The target is bacterial ribosomal large subunit pseudouridine synthase B.

Target sequence (residues unprefixed): MAERLQKVMAQAGVASRRASEKLITEGQVTVNGKRVTELGTKVEPNDKIEVNGTPVEGNEKRFISY

Starting antibody Fv (heavy chain H:, light chain L:, each numbered sequentially): VH: EVQLVQSGGGLVQPGRSLRLSCTASGFTFINQRMSWVRQAPGKGLEWVGFIIRKSSRITTEYAASVKGRFTISRDDSKSIAYLQMNSLKTEDTAVYYCTRMEGPSMYWGQGTLVTVSS VL: DVVMTQSPLSLPVTPGEPASISCRSSQSLVDSNGINALDWYLQKPGQSPQLLIYLASRRASGVPDRFSGSGSGTDFTLKISRVEAEDVGVYYCMQDYHTNSYTFGPGTKVDIK

However plausible they seem, the structures and binding effects here are computed, not measured.

## Variant 1

Problem: H:R33 rests against G33 and the like-charged K34, L:Y54 grazes E26, Q28 and R35, and L:R58 leans on E26. How does H:R33→L/L:Y54→R/L:R58→Y compare in predicted affinity with the starting design, our baseline?

Solution: It falls short. Leucine and tyrosine keep the old packing, and L:R54 hydrogen-bonds to the E26 backbone. Losing the H:R100 salt bridge to E50 may outweigh the gains.

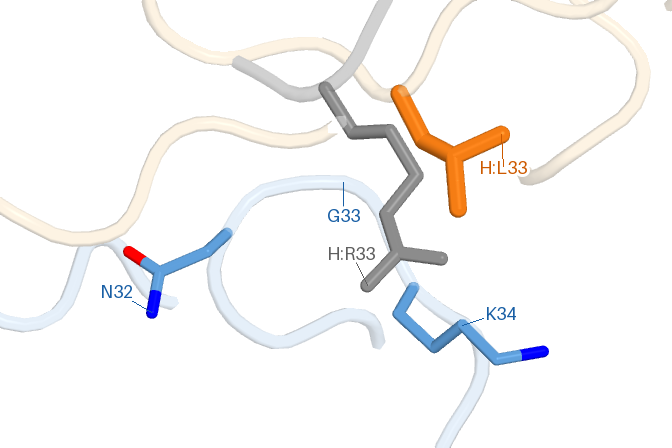
H:R33→L beside N32, G33 and K34, with the old side chain gray, the new one orange and target residues blue. In every panel, a dashed line is a polar contact in that particular model; the text counts only contacts that most of the models share.

## Variant 2

Problem: H:M101 lies against R35, while L:Y102 has no consistent target contact. Would H:M101→R/L:Y102→P bind less well than the baseline?

Solution: Yes, much less well, the prediction says. No reliable binding arrangement emerges. Arginine might repel R35, or proline might distort CDR-L3.

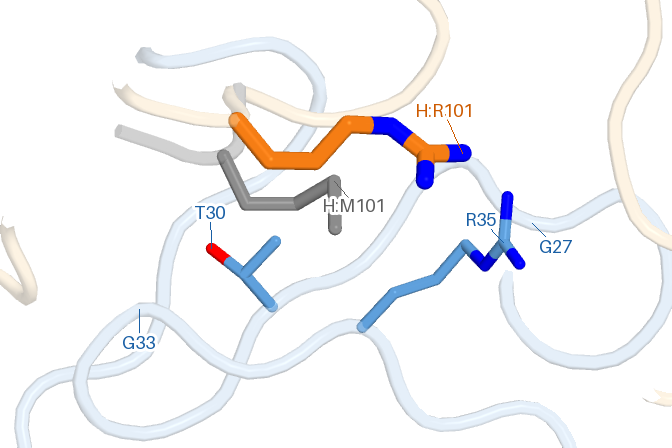
H:M101→R overlaid on the earlier pose, near G27, T30, G33 and R35.

## Variant 3

Problem: H:N31 contacts K48, H:R33 contacts G33 and K34, and L:R58 contacts E26. Up, down or flat: where does H:N31→S/H:R33→P/L:R58→G send predicted binding?

Solution: Far down. The complex cannot be modelled with confidence. All three side chains shrink, probably sacrificing packing, and proline may bend CDR-H1.

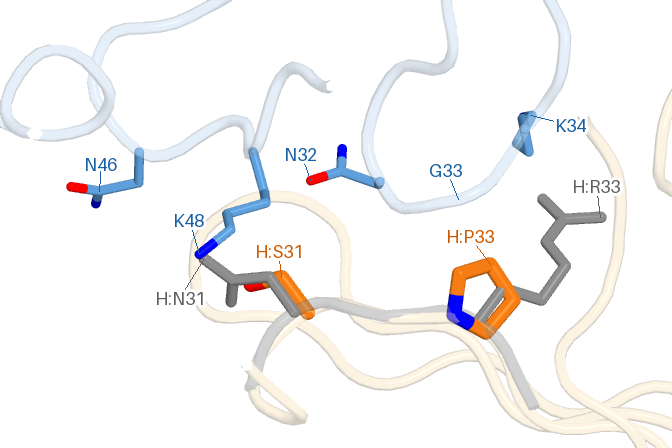
H:R33→P and H:N31→S with N32, G33, K34, N46 and K48.

## Variant 4

Problem: H:I52 touches N32, H:E102 touches N52 and G53, and L:D31 hydrogen-bonds to T37 near the acidic E38. What happens to predicted binding with H:I52→L/H:E102→A/L:D31→N?

Solution: It improves, and this becomes the baseline. L:N31 keeps the T37 bond without a negative charge beside E38. H:L52 and H:A102 make little contact, and H:K54 loses its salt bridge to D47, but H:R53 now reaches N32, N46 and K48. Reduced repulsion is a plausible reason, though no substitution is isolated.

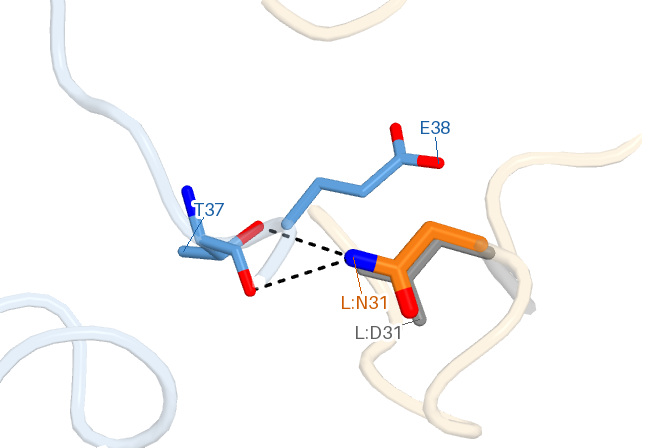
L:D31→N beside T37 and E38.

## Variant 5

Problem: H:R53 engages N32, N46 and K48, H:G103 skims a patch including G27, Q28 and R35, and L:D39 forms a salt bridge with R35. How does H:R53→F/H:G103→P/L:D39→G compare with the baseline?

Solution: Its predicted affinity falls far short, and its placement is uncertain. Removing hydrogen bonds, deleting a salt bridge and stiffening CDR-H3 could each contribute.

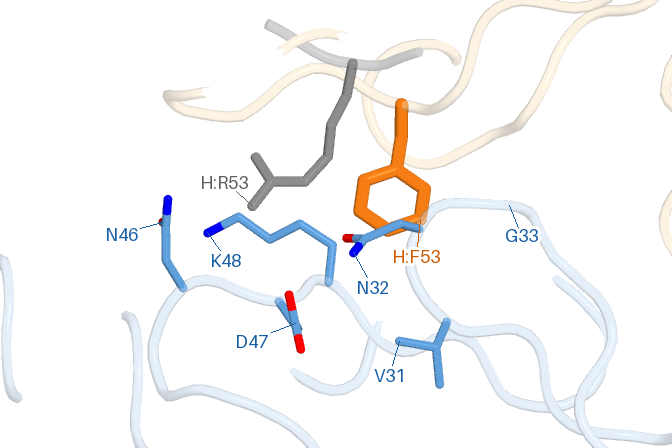
H:R53→F overlaid on the earlier pose, near N32, N46, D47 and K48.

## Variant 6

Problem: H:S55 brushes N46, while L:D96 pairs with R35 and hydrogen-bonds through its backbone to K34. Would H:S55→A/L:D96→L bind less well than the baseline?

Solution: Yes, computed binding is far weaker, with no dependable pose. The likelier cause is leucine, which cannot balance the charge of R35.

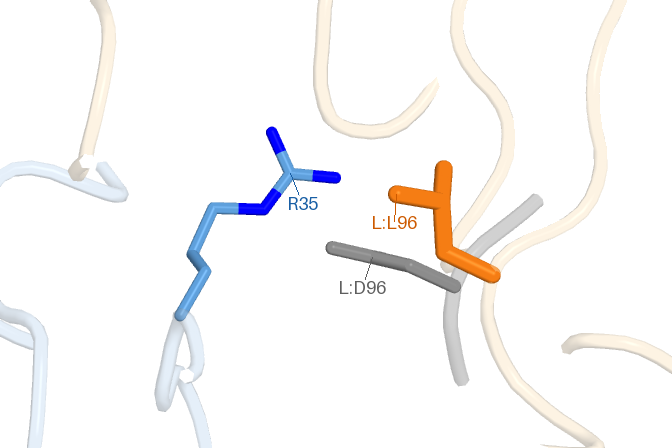
L:D96→L overlaid on the earlier pose, beside R35.

## Variant 7

Problem: H:G103 skims the target, L:N33 touches L39 and bonds to its backbone, and the L:T99 backbone bonds to K34. Does H:G103→A/L:N33→D/L:T99→I leave predicted binding up, down or flat?

Solution: Sharply down, with no trustworthy structure to inspect. Aspartate lacks asparagine's hydrogen-bond donor and adds charge near E38, while even alanine may crowd the glycine's site.

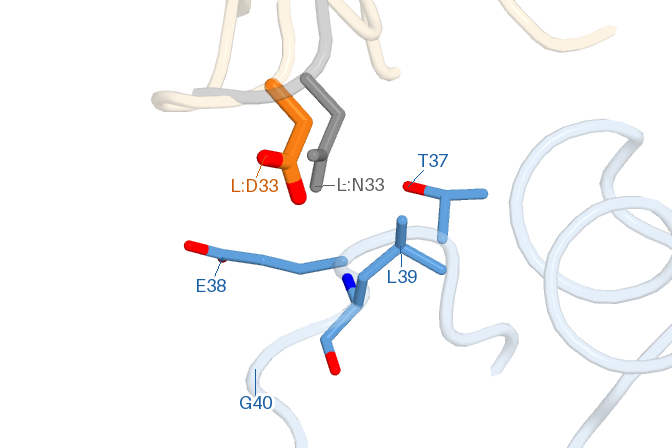
L:N33→D overlaid on the earlier pose, with T37, E38, L39 and G40.

## Variant 8

Problem: H:R100 forms a salt bridge with E50, and H:G103 lies close to Q28 and R35. What happens if we choose H:R100→M/H:G103→L?

Solution: Predicted binding gets much weaker, and the antibody finds no convincing position. Methionine cannot replace the charge pair, and leucine probably lacks room.

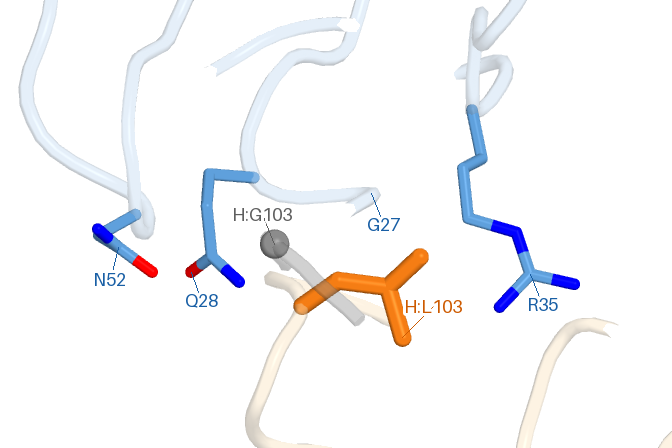
H:G103→L overlaid on the earlier pose, among G27, Q28, R35 and N52.

## Variant 9

Problem: H:M101 now only grazes T30, G33 and R35, and L:A37 just reaches R35. How does H:M101→R/L:A37→V compare with the baseline in predicted affinity?

Solution: It outperforms the baseline and replaces it. H:R101 settles against T30 and R35, L:V37 brushes R35 and T37, and H:R33 and H:R100 gain bonds to the target backbone. The acids L:D39 and L:D96 may make neighboring arginines tolerable. Variant 2 also carries H:R101, so its companion substitution or background probably explains the difference.

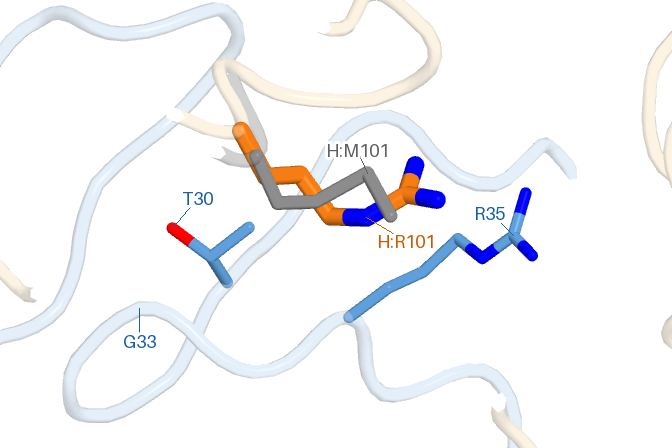
H:M101→R with T30, G33 and R35.

## Variant 10

Problem: H:S55 lightly touches N46, and L:R58 rests on E26. Would H:S55→G/L:R58→N bind less well than the baseline?

Solution: No, it is predicted to bind about as well, and the baseline stays. Both contacts disappear, suggesting that neither contributes much.

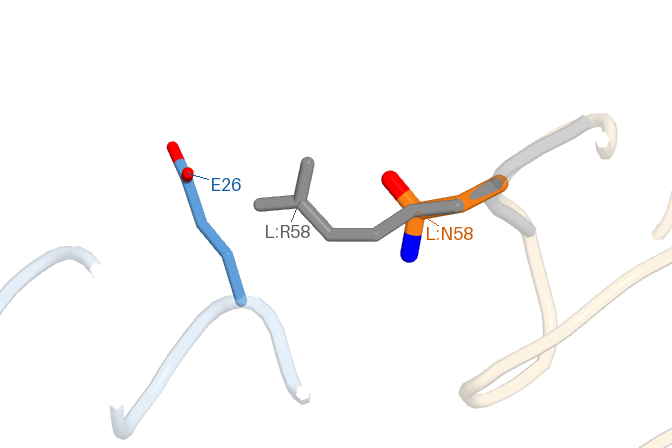
L:R58→N beside E26.

## Variant 11

Problem: H:S56, L:V30 and L:Y102 make no lasting target contact. Up, down or flat: how does H:S56→N/L:V30→R/L:Y102→P affect predicted binding?

Solution: Far down. The new residues also stay clear of the target, so their contacts offer no explanation. Elsewhere, H:R100 loses G53 and H:P104 loses Q28. The proline, shared with variant 2, may act through loop shape.

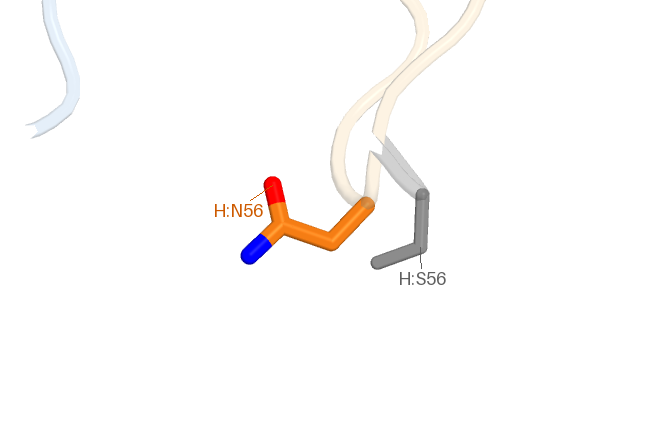
H:S56→N, with the old binder overlaid on the new pose and no target residue nearby.

## Variant 12

Problem: H:S55 grazes N46, whereas H:S105 and L:Y102 have no regular target partner. What happens with H:S55→G/H:S105→D/L:Y102→P?

Solution: Modelled binding weakens greatly, and no pose is reliable. Since variant 10 tolerates H:S55→G, suspicion falls on the new acid or, again, the proline.

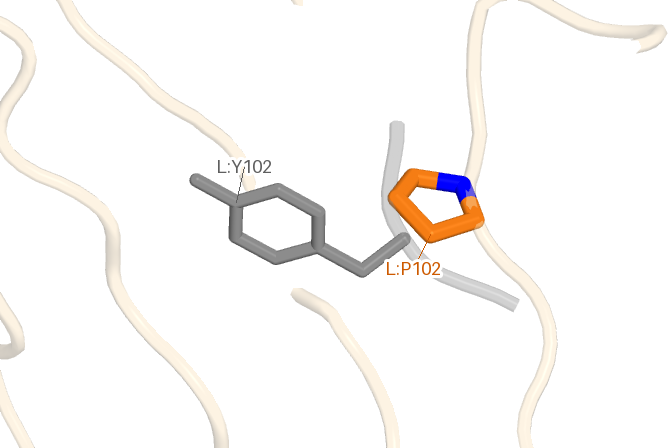
L:Y102→P overlaid on the earlier pose, with no target residue nearby.

## Variant 13

Problem: H:I30, H:S105 and L:V30 all lack steady target contacts. How does H:I30→R/H:S105→D/L:V30→R compare with the baseline in predicted affinity?

Solution: It matches closely and is not carried forward. None of the new side chains engages the target. Tolerance of H:S105→D and L:V30→R here points to L:Y102→P as the likely trouble in variants 11 and 12.

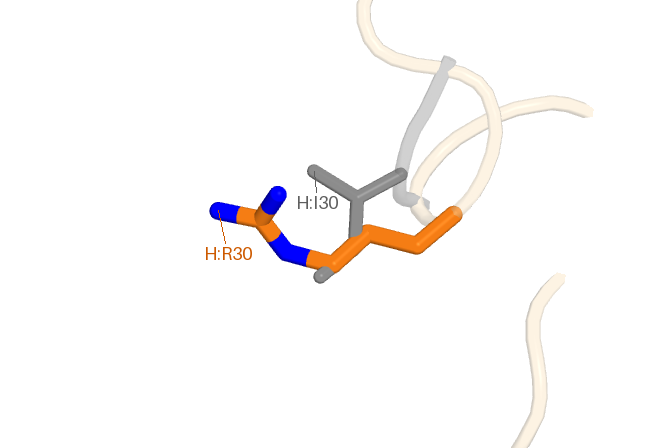
H:I30→R, with no target residue close enough to draw.

## Variant 14

Problem: H:N31 contacts K48, H:R101 contacts T30 and R35, and H:G103 skims the surface around them. Is predicted binding up, down or flat with H:N31→K/H:R101→G/H:G103→T?

Solution: Steeply down. H:K31 gains a salt bridge to E57 and H:T103 presses on R35, but H:G101 merely brushes G33. H:R33 and H:R100 lose their bonds to the target backbone. Lost arginine packing and added bulk at H:103 may unseat CDR-H3.

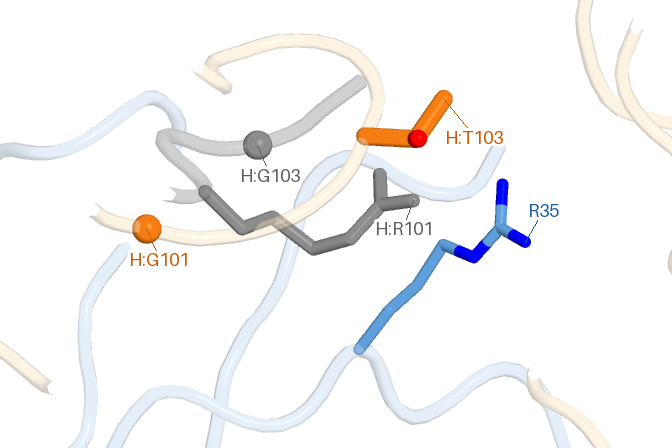
H:G103→T and H:R101→G near R35, with the old binder overlaid on the new pose.

## Variant 15

Problem: H:R33 bonds to the N32 backbone and touches G33, while H:G103 and L:Y54 both lightly contact the region around Q28 and R35. Would H:R33→S/H:G103→Q/L:Y54→M bind less well than the baseline?

Solution: Yes, far less well in the prediction. H:Q103 fits against G27, Q28, T30 and R35, while serine and methionine make only glancing contact. H:R100, H:R101 and H:P104 each lose a contact, suggesting that glutamine displaces its neighbors.

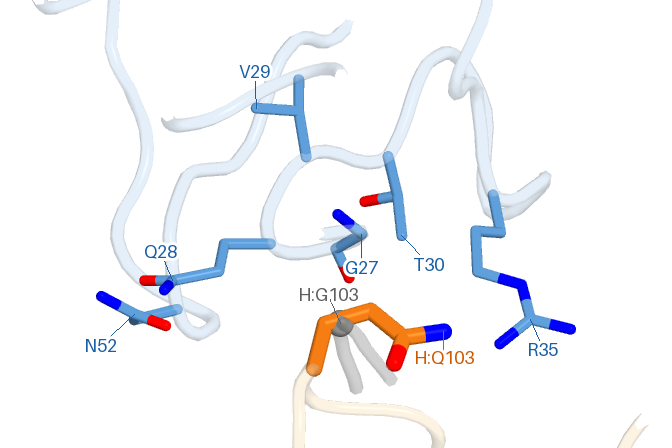
H:G103→Q among G27, Q28, V29, T30, R35 and N52.

## Variant 16

Problem: H:S55 brushes N46, and L:D96 holds both K34 and R35. What happens to predicted binding with H:S55→H/L:D96→E?

Solution: It gets weaker. Histidine rests on N46 and glutamate keeps the R35 salt bridge, but its backbone bond to K34 is gone, although L:N100 gains a bond there. The longer acid may shift the interface, since H:R100 also loses G53 and H:R101 loses T30.

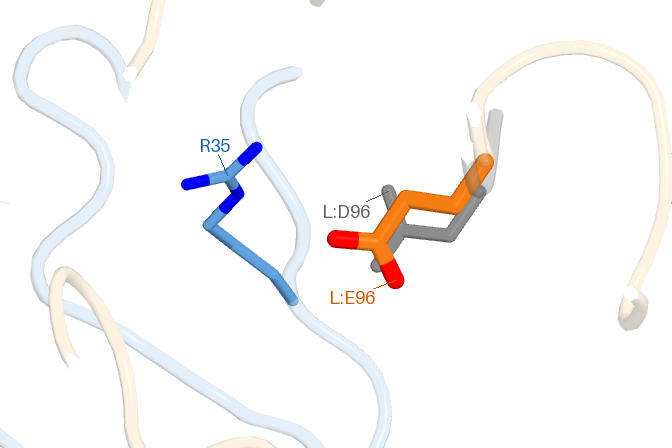
L:D96→E beside R35.

## What the target wants

The best design is variant 9, carrying H:I52→L/H:M101→R/H:E102→A/L:D31→N/L:A37→V. Its predicted binding is far better than the starting design's, and its interface is modelled with moderate confidence.

Final sequence: VH: EVQLVQSGGGLVQPGRSLRLSCTASGFTFINQRMSWVRQAPGKGLEWVGFILRKSSRITTEYAASVKGRFTISRDDSKSIAYLQMNSLKTEDTAVYYCTRRAGPSMYWGQGTLVTVSS VL: DVVMTQSPLSLPVTPGEPASISCRSSQSLVNSNGINVLDWYLQKPGQSPQLLIYLASRRASGVPDRFSGSGSGTDFTLKISRVEAEDVGVYYCMQDYHTNSYTFGPGTKVDIK

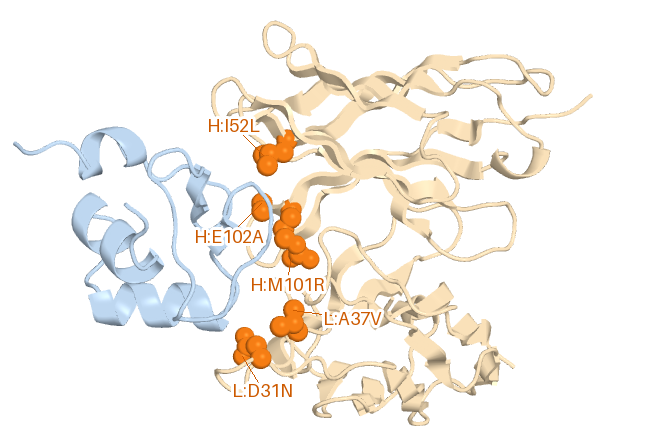
The final complex, with the target pale blue, the binder pale orange and side chains that differ from the start as orange spheres.

The predictions favor short acids at L:39 and L:96 to pair with R35, with H:R101 packed alongside. Basic residues suit the target's acids, with H:R100 meeting E50 and, in the final model, H:K54 again meeting D47. Along T37 to L39, they favor neutral hydrogen-bonding side chains at L:31, L:32 and L:33. H:S55 and L:R58 appear dispensable.

They also favor a compact CDR-H3 tip, with alanine at H:102 and glycine at H:103. Every variant replacing that glycine fares far worse, though none changes it alone. The changes to avoid, on this computed evidence, are bulk at H:103, proline at L:102, negative charge near E38, and removing or lengthening the acids that hold R35.